The target is single-stranded DNA-binding protein from Fructobacillus fructosus, possibly just one domain of it.

Target sequence: MINRVVLTGRLTKDVEVRYTQSGVAVGSFNLAVQRPFKDANGERESDFINAVIWRKAAENFANFTGKGALVAIEGRLQTRN

The binder is a nanobody, starting from this sequence: QVQLQESGGGLEQAGDSLRLSCAASGLTLSFRNMGWFRQAPGKEREFVAYIGGIDGSTYYTNSVKGRFTISRDNAKNTVYLQMNSLKPEDTAVYYCARILGGGDYRSTDSVSYWGQGTQVTVSS

This is the structural model for those sequences.
Amino acid sequence: MINRVVLTGRLTKDVEVRYTQSGVAVGSFNLAVQRPFKDANGERESDFINAVIWRKAAENFANFTGKGALVAIEGRLQTRN
Amino acid sequence: QVQLQESGGGLEQAGDSLRLSCAASGLTLSFRNMGWFRQAPGKEREFVAYIGGIDGSTYYTNSVKGRFTISRDNAKNTVYLQMNSLKPEDTAVYYCARILGGGDYRSTDSVSYWGQGTQVTVSS
């Protein structure tokens, strides 16, 4: 089944990197995705999307980016309880 | 809140050694590029030293090669600048910097966070 998300947005903070017990890097970040139109007040709202990135890609992403960086991501949508 | 705090600056005589420290809070340094810049009175902030977060590569401006060594201690979340054979020309405020990957590490435009600076003064 198709499950793909492609977003462009700005990081709201630096990527947080932590390691699992087995030593796998996990990067957590929040992406501000601006809506394509203005609301009734003339403001463009943003959606704030939490995301995770794994392994060496997490460390590289944290190295290359900082708070406010404009990034493009591709991944899959996942819900959590 | 991200904060970089330098320490270890002071007054030294030419030929002496000094070690600067930069402790970070709110940001893990282990995979991030870090550097030192300096600013002498009346001059622009200039690149001194770089250490890569991923590959550990180090680079130095020509005037400090062989005299200065940048290093890091990931357990203490701290970056160091060992300054040997100090010269009066090394007199400046020294700034710790977090440097984004993908840009020119010698440019201040690639710096995302600055420390407050620590004064190093070298008398002849």
């Amino acid at each position: 089944m198709i499950n793909r998300v492609v977003l462009t947005g700005r990081l709201t903070k630096d990527v947080e990197v932590r390691y699992t017990q087995s030593g796998v890097a996990v990067g957590s970040f929040n992406l501000a995705v601006q809506r394509p139109f203005k609301d009734a007040n003339g403001e463009r709202e943003s959606d704030f999307i939490n995301a995770v990135i794994w392994r060496k890609a997490a460390e590289n992403f944290a190295n290359f980016t900082g708070k406010g960086a404009l990034v493009a991501i591709e991944g899959r949508l996942q819900t959590r309880n | 809140q991200v904060q970089l705090q330098e320490s270890g600056g002071g007054l030294e005589q030419a030929g002496d050694s000094l070690r600067l420290s930069c402790a970070a809070s709110g940001l893990t340094l282990s995979f991030r590029n870090m550097g030192w810049f300096r600013q002498a009175p009346g001059k622009e902030r200039e690149f001194v030293a770089y250490i890569g977060g991923i590959d550990g590569s180090t680079y130095y401006t020509n005037s400090v090669k062989g005299r200065f060594t940048i290093s890091r201690d990931n357990a203490k979340n701290t970056v160091y600048l060992q300054m040997n054979s100090l010269k009066p020309e090394d007199t400046a405020v020294y700034y710790c910097a977090r440097i984004l990957g993908g840009g020119d590490y010698r440019s201040t435009d690639s710096v995302s966070y600055w420390g407050q600076g620590t004064q190093v003064t070298v008398s002849s």

Numbering runs sequentially along each chain, not by an antibody scheme. The target's site comprises helical residues (Lys56, Glu59, Asn60, Ala62, Asn63, Phe64), strand residues (Val17, Tyr19) and loop residues (Asp14, Val15, Thr65, Gly66, Lys67). All structures and binding outcomes here are computed predictions, not measurements.

In the starting binder's CDR1, Leu27 rests against target Asp14, Phe31 meets target Glu59 and Asn63, and Arg32 and Asn33 hydrogen-bond to the target's Val15 backbone and Asn63, respectively. CDR2 contributes Ile54, while CDR3 contributes Arg98, Leu100, Gly101 and Tyr113. Each variant is made from the running best, initially this starting design, and compared with it.

## Variant 1: p.Arg98Gln

Checked in silico, p.Arg98Gln looks like a major downgrade. Binder Arg98 forms a salt bridge with target Asp14 and hydrogen-bonds to the backbone of Ala62 and Thr65. Glutamine is shorter and neutral, so it probably cannot link these regions, though the variant yields no reliable pose to inspect.

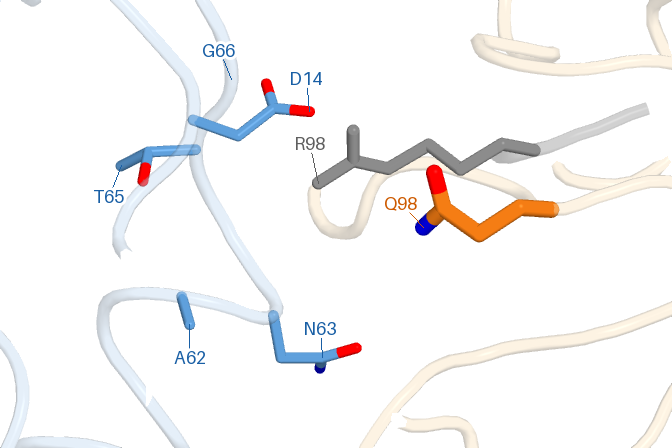
p.Arg98Gln near target Asp14, Ala62 and Thr65, with the old side chain gray, the new one orange and target residues blue. Here and below, any dashes link polar atoms that lie close in one sampled model; the discussion ignores those that don't recur across predictions.

## Variant 2: p.Phe31Asp

The p.Phe31Asp variant is predicted to bind far less strongly than the running best. Binder Phe31 lies against target Glu59, and its backbone hydrogen-bonds to Asn63. The variant cannot be placed with confidence, but aspartate plausibly sacrifices nonpolar packing while bringing a negative charge near the glutamate.

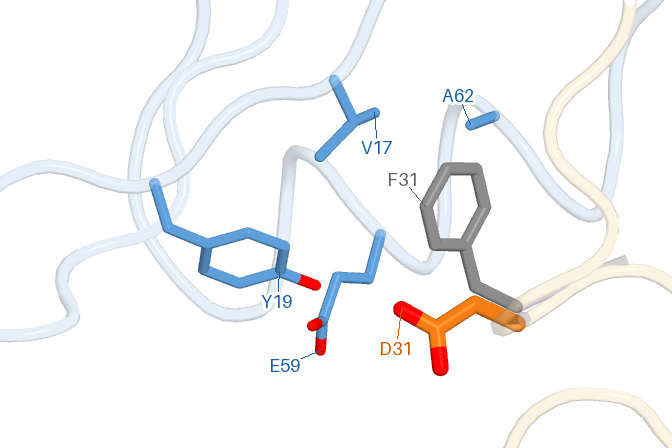
p.Phe31Asp, laid onto the earlier design's pose, near target Val17, Tyr19, Glu59 and Ala62.

## Variant 3: p.Leu100Gly

When p.Leu100Gly is introduced into the running best, predicted binding declines sharply. Binder Leu100 sits against target Thr65, whereas the glycine variant has no dependable pose. Removing the side chain likely costs that packing and loosens CDR3.

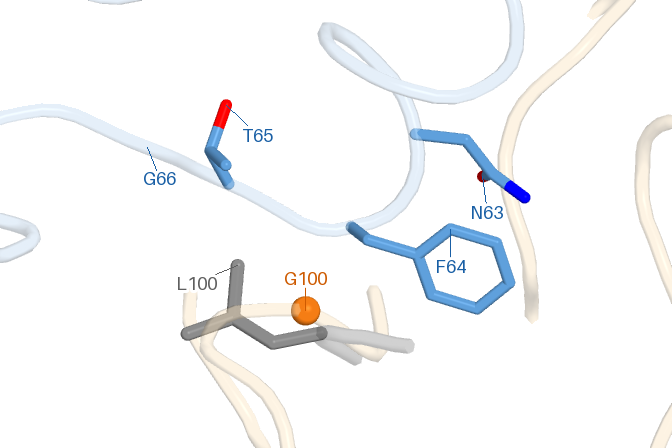
p.Leu100Gly beside target Asn63, Phe64, Thr65 and Gly66.

## Variant 4: p.Tyr113Ile

Bearing p.Tyr113Ile, the binder is expected to bind much less strongly. Binder Tyr113 both leans on target Asp14 and hydrogen-bonds to it. Isoleucine has neither the flat ring nor the hydroxyl, which may explain the loss, although its own contacts remain uncertain.

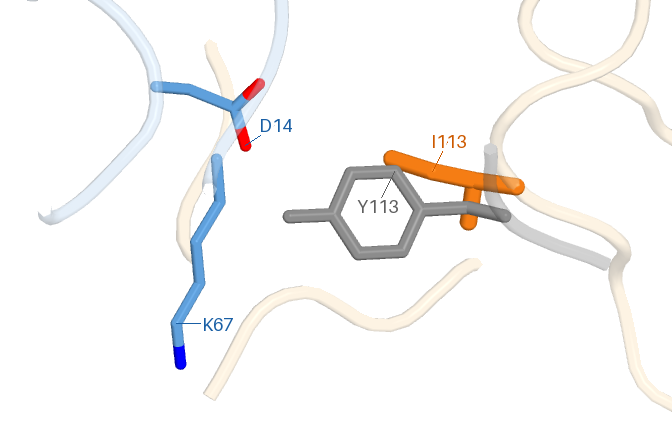
p.Tyr113Ile beside target Asp14 and Lys67.

## Variant 5: p.Leu100Phe

The modelled interaction of the p.Leu100Phe variant loses much strength against the running best. Binder Phe100 touches target Thr65 just as leucine does, so the contacts do not explain the drop. The larger, rigid ring may simply fit less comfortably.

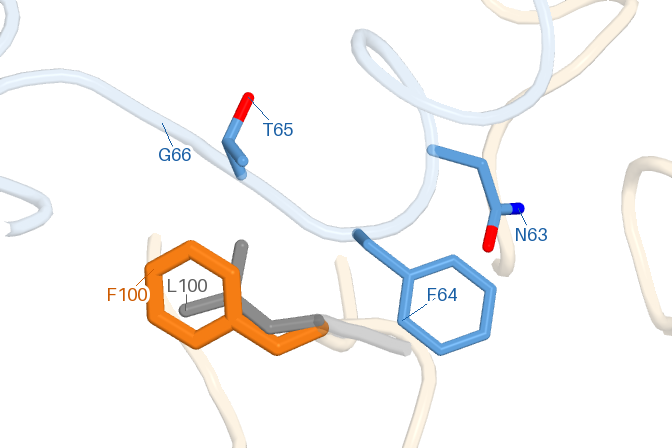
p.Leu100Phe beside target Asn63, Phe64, Thr65 and Gly66.

## Variant 6: p.Gly101Glu

In silico, p.Gly101Glu looks like a severe downgrade. Binder Glu101 keeps glycine's backbone-to-backbone hydrogen bond with target Asn63 and adds packing against Asn63 and Phe64. However, binder Asn33 and Ile54 lose their contacts with Asn63, and Leu100 leaves target Thr65. Making room for the side chain seems to disturb the surrounding interface.

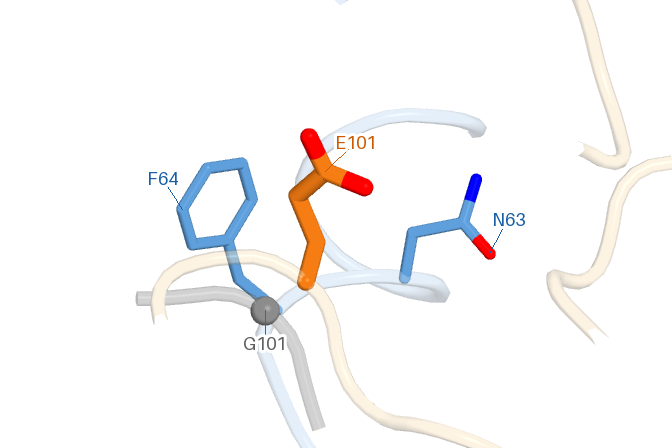
p.Gly101Glu beside target Asn63 and Phe64.

## Variant 7: p.Tyr113His

The p.Tyr113His variant is computed to bind far more weakly than the running best. Binder His113 only grazes target Asp14, without tyrosine's hydrogen bond, and binder Leu100 loses its packing against target Thr65. Although aromatic and polar, histidine is probably too short to stand in for tyrosine.

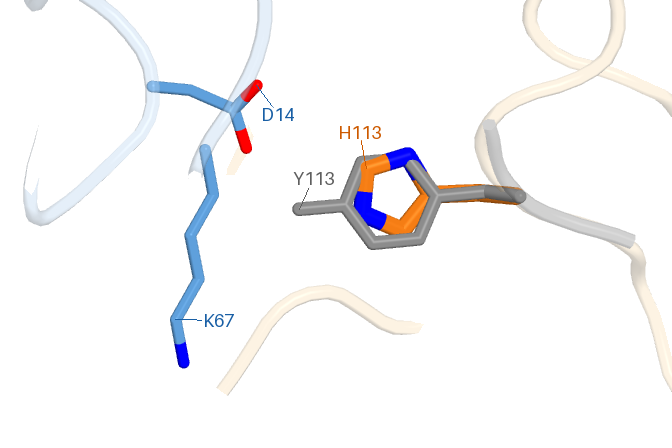
p.Tyr113His beside target Asp14 and Lys67.

## Variant 8: p.Leu100Pro

When p.Leu100Pro enters the running best, predicted binding declines. Leucine's packing against target Thr65 gives way to faint contact along Asn63 to Gly66. Binder Arg98 and Gly101 gain hydrogen bonds to the target backbone at Asn63 and Phe64, respectively, but Arg98 loses its salt bridge with Asp14. Proline may reshape the loop without replacing leucine's fit.

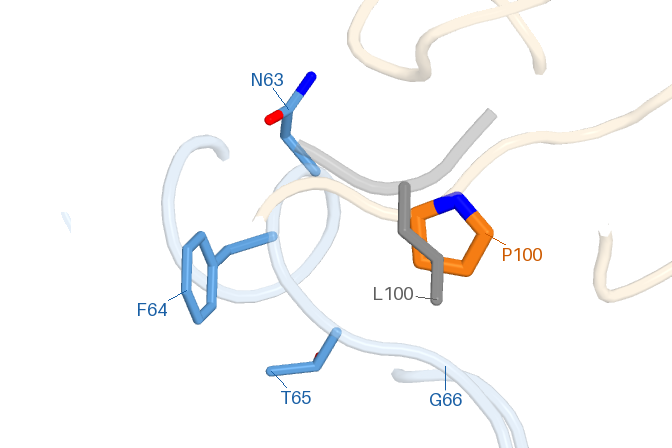
p.Leu100Pro beside target Asn63, Phe64, Thr65 and Gly66.

## Variant 9: p.Ser112Gln

Bearing p.Ser112Gln, the binder is predicted to bind more strongly, and this variant becomes the running best. In CDR3, Ser112 has no consistent target contact, whereas Gln112 hydrogen-bonds to target Asp14. Binder Arg98 gives up its salt bridge with Asp14 and gains a hydrogen bond to the target's Asn63 backbone. Glutamine's longer reach may satisfy the aspartate while letting arginine settle against the helix end.

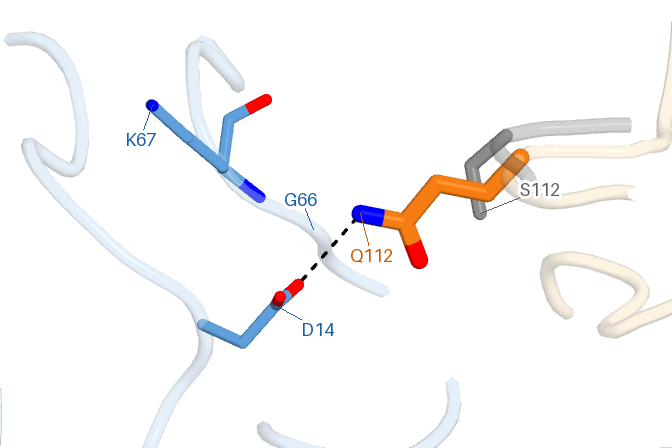
p.Ser112Gln beside target Asp14, Gly66 and Lys67.

## Variant 10: p.Arg32Lys

With p.Arg32Lys, the modelled interaction loses a great deal of strength against the new running best. Binder Lys32 retains both the positive charge and the hydrogen bond to the target's Val15 backbone, leaving the result unexplained by contacts. The geometry of arginine's broad guanidinium group may matter.

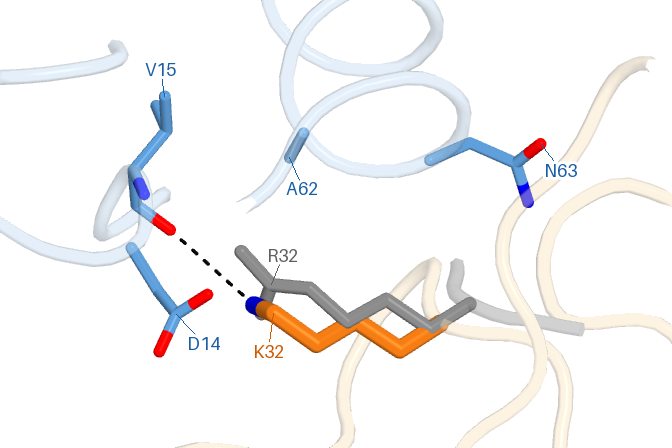
p.Arg32Lys near target Asp14, Val15, Ala62 and Asn63.

## Variant 11: p.Gly53Pro

Checked computationally, p.Gly53Pro looks like a large downgrade. Either residue at this CDR2 position only brushes target Asn63. With proline, however, Asn63 loses its hydrogen bonds with binder Phe31 and Asn33 and its packing with Ile54. Proline's restricted backbone probably displaces these neighbours.

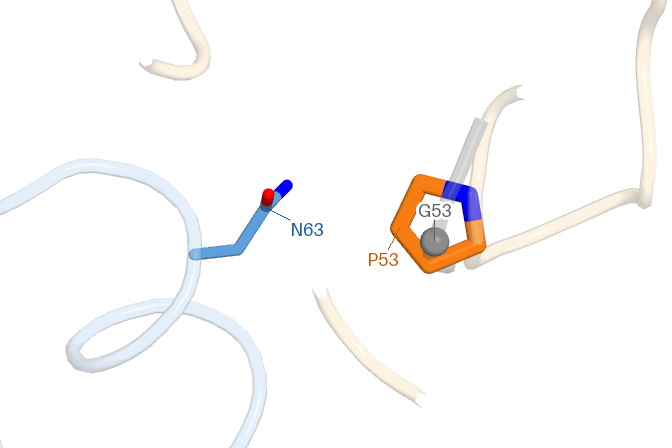
p.Gly53Pro beside target Asn63.

## Variant 12: p.Arg98Ser

The p.Arg98Ser variant is predicted to bind far less strongly than the running best. Binder Arg98 now hydrogen-bonds to the target backbone at Ala62, Asn63 and Thr65, while serine produces no trustworthy pose. Since the salt bridge is already absent, arginine's reach to that backbone appears valuable in itself.

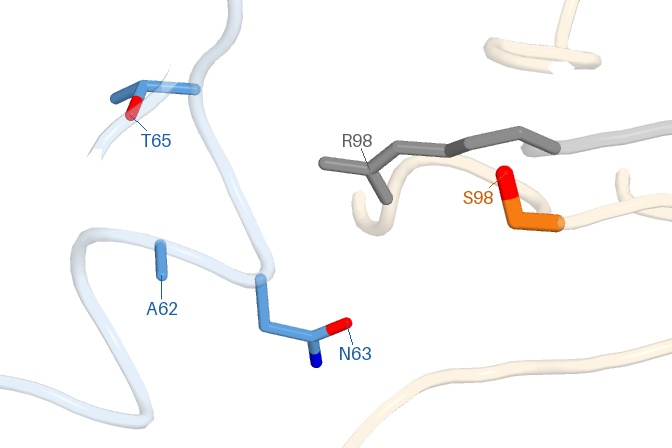
p.Arg98Ser near target Ala62, Asn63 and Thr65.

## Variant 13: p.Gly101Ala

When p.Gly101Ala is introduced, computed binding declines. Binder Ala101 preserves the backbone hydrogen bond with target Asn63 and nestles against Asn63 and Phe64. Binder Asn33 and Arg98 gain hydrogen bonds to Asn63, but Ile54 loses its packing there. Even a methyl group may shift the fit in ways that extra contacts cannot repay.

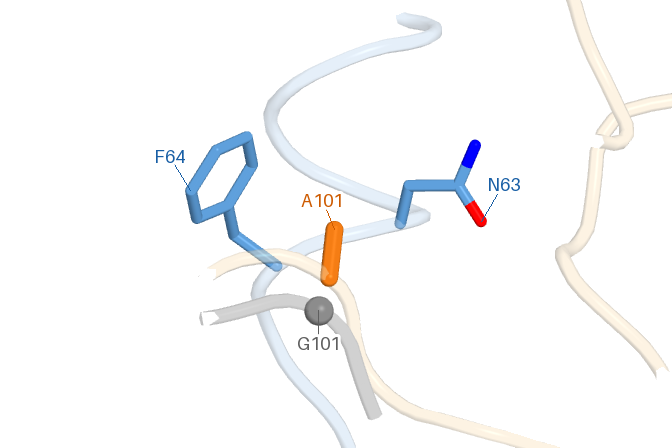
p.Gly101Ala beside target Asn63 and Phe64.

## Variant 14: p.Ile54Gln

Carrying p.Ile54Gln, the binder is expected to bind less strongly. Binder Ile54 covers target Glu59 and Asn63, whereas glutamine hydrogen-bonds to Asn60. A backbone hydrogen bond to Asn63 also passes from binder Phe31 to Asn33. An exposed polar bond must compete with water, so it may be worth less than the packing it replaces.

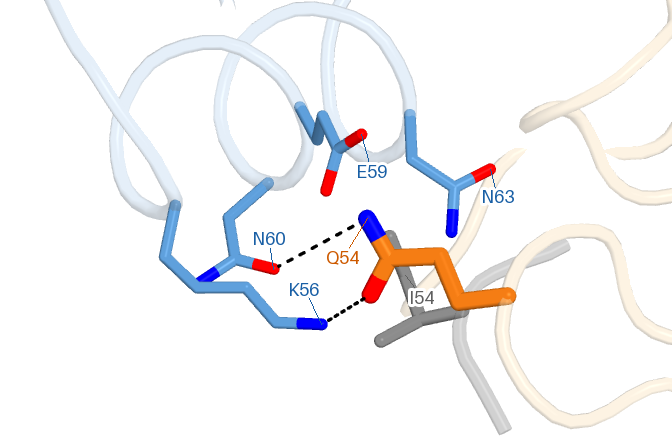
p.Ile54Gln beside target Lys56, Glu59, Asn60 and Asn63.

## Variant 15: p.Phe31Ile

The modelled interaction of the p.Phe31Ile variant gains strength, so this mutation joins p.Ser112Gln in the running best. Just before the change, binder Phe31 lies against target Val17, Glu59 and Ala62. Isoleucine drops the Ala62 contact but keeps the others, including the backbone hydrogen bond to Asn63. Binder Ile54 also gains packing against target Asn60, suggesting that a smaller hydrophobic residue lets the binder sit more snugly along the helix.

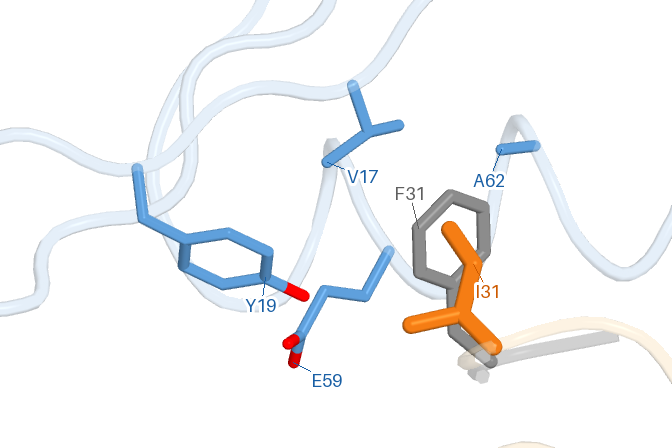
p.Phe31Ile beside target Val17, Tyr19, Glu59 and Ala62.

## Variant 16: p.Ser110Ala

Checked in silico, p.Ser110Ala looks like a wash and is not carried forward. Neither residue at this CDR3 position makes lasting contact with the target, so removing the hydroxyl presumably changes little.

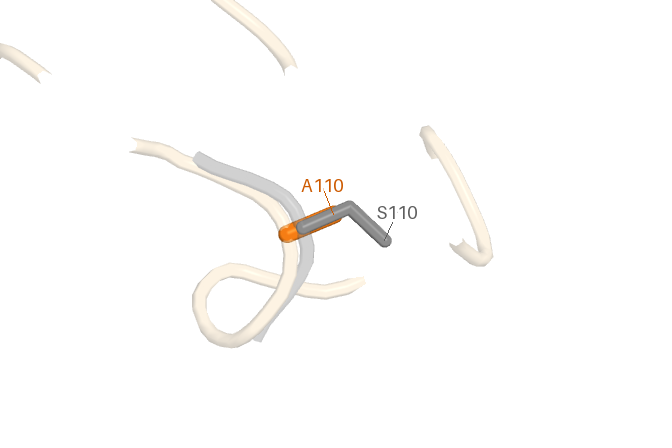
p.Ser110Ala, with no target residue close enough to be drawn.

## Variant 17: p.Gly101Val

The p.Gly101Val variant is predicted to bind less strongly than the running best. Binder Val101 loses the backbone hydrogen bond with target Asn63 and finds no stable replacement, while binder Ile54 parts from target Asn60. Branched valine may resist the loop shape or close approach that glycine allows.

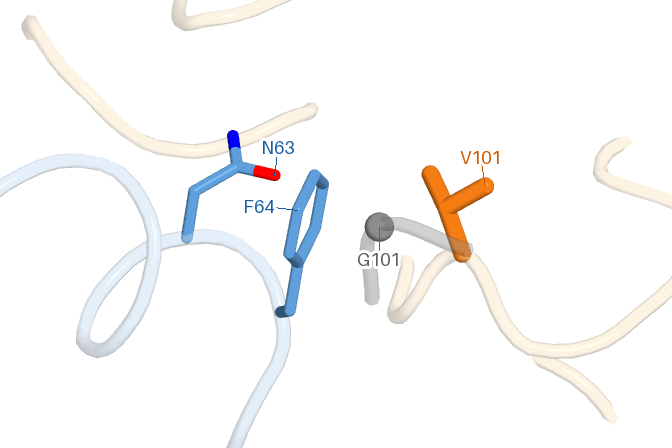
p.Gly101Val near target Asn63 and Phe64.

## Variant 18: p.Gly101Tyr

When p.Gly101Tyr is introduced into the running best, predicted binding declines. Binder Tyr101 trades the backbone hydrogen bond with target Asn63 for packing against Phe64. Binder Arg32 now rests on target Ala62 and hydrogen-bonds to its backbone, a bond that Arg98 loses, and binder Leu100 leaves target Thr65. The bulky ring seems to rearrange the interface at a net cost.

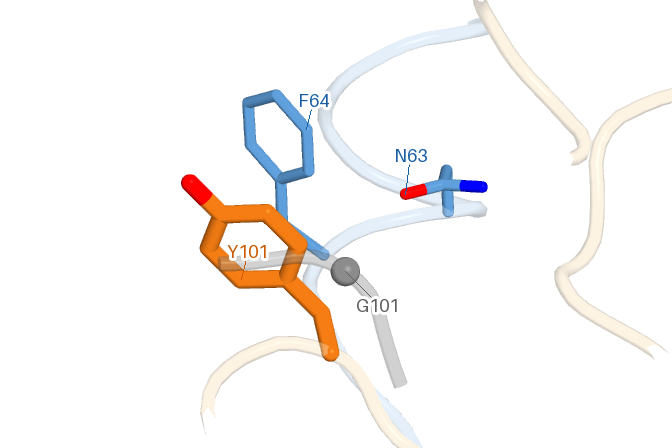
p.Gly101Tyr beside target Asn63 and Phe64.

## What the predictions favor

The best design overall carries p.Phe31Ile + p.Ser112Gln. It is predicted to bind far more strongly than the starting design, with moderate confidence in the modelled interface.

Final sequence: QVQLQESGGGLEQAGDSLRLSCAASGLTLSIRNMGWFRQAPGKEREFVAYIGGIDGSTYYTNSVKGRFTISRDNAKNTVYLQMNSLKPEDTAVYYCARILGGGDYRSTDSVQYWGQGTQVTVSS

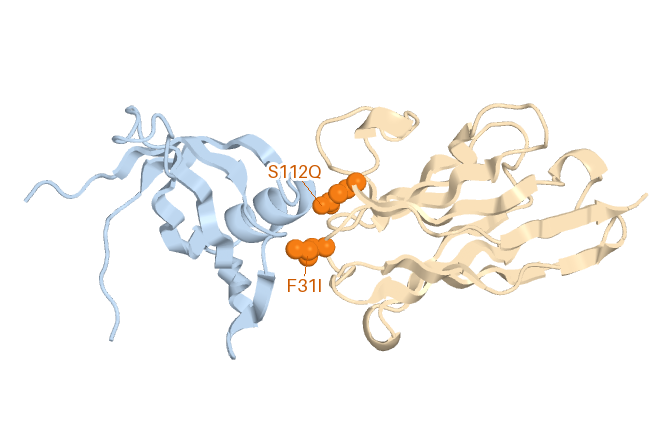
The final complex, with the target pale blue, the binder pale orange and the side chains changed by p.Phe31Ile + p.Ser112Gln as orange spheres.

The predictions favor a binder that surrounds target Asn63 at the helix end while also engaging Asp14. In CDR3, that means the long hydrogen-bond donor Arg98 against the target backbone, aliphatic Leu100 against Thr65, and Gly101 pairing backbone to backbone with Asn63. Target Asp14 is best served by donors with enough reach, binder Gln112 and Tyr113.

Along the helix, the predictions favor branched hydrophobic side chains at binder positions 31 and 54, supported by flexible Gly53. Binder Arg32 is preferred to lysine at the target's Val15 backbone. Binder Leu27 and Asn33 also make contacts, but alternatives there are untested.

The changes to avoid in the binder are shortening residues 98 or 113, exchanging packing for polarity at 31 or 54, placing proline at 53, shrinking, enlarging or stiffening Leu100, and adding a side chain at 101. In these predictions, a new contact often fails to pay when it disturbs existing ones.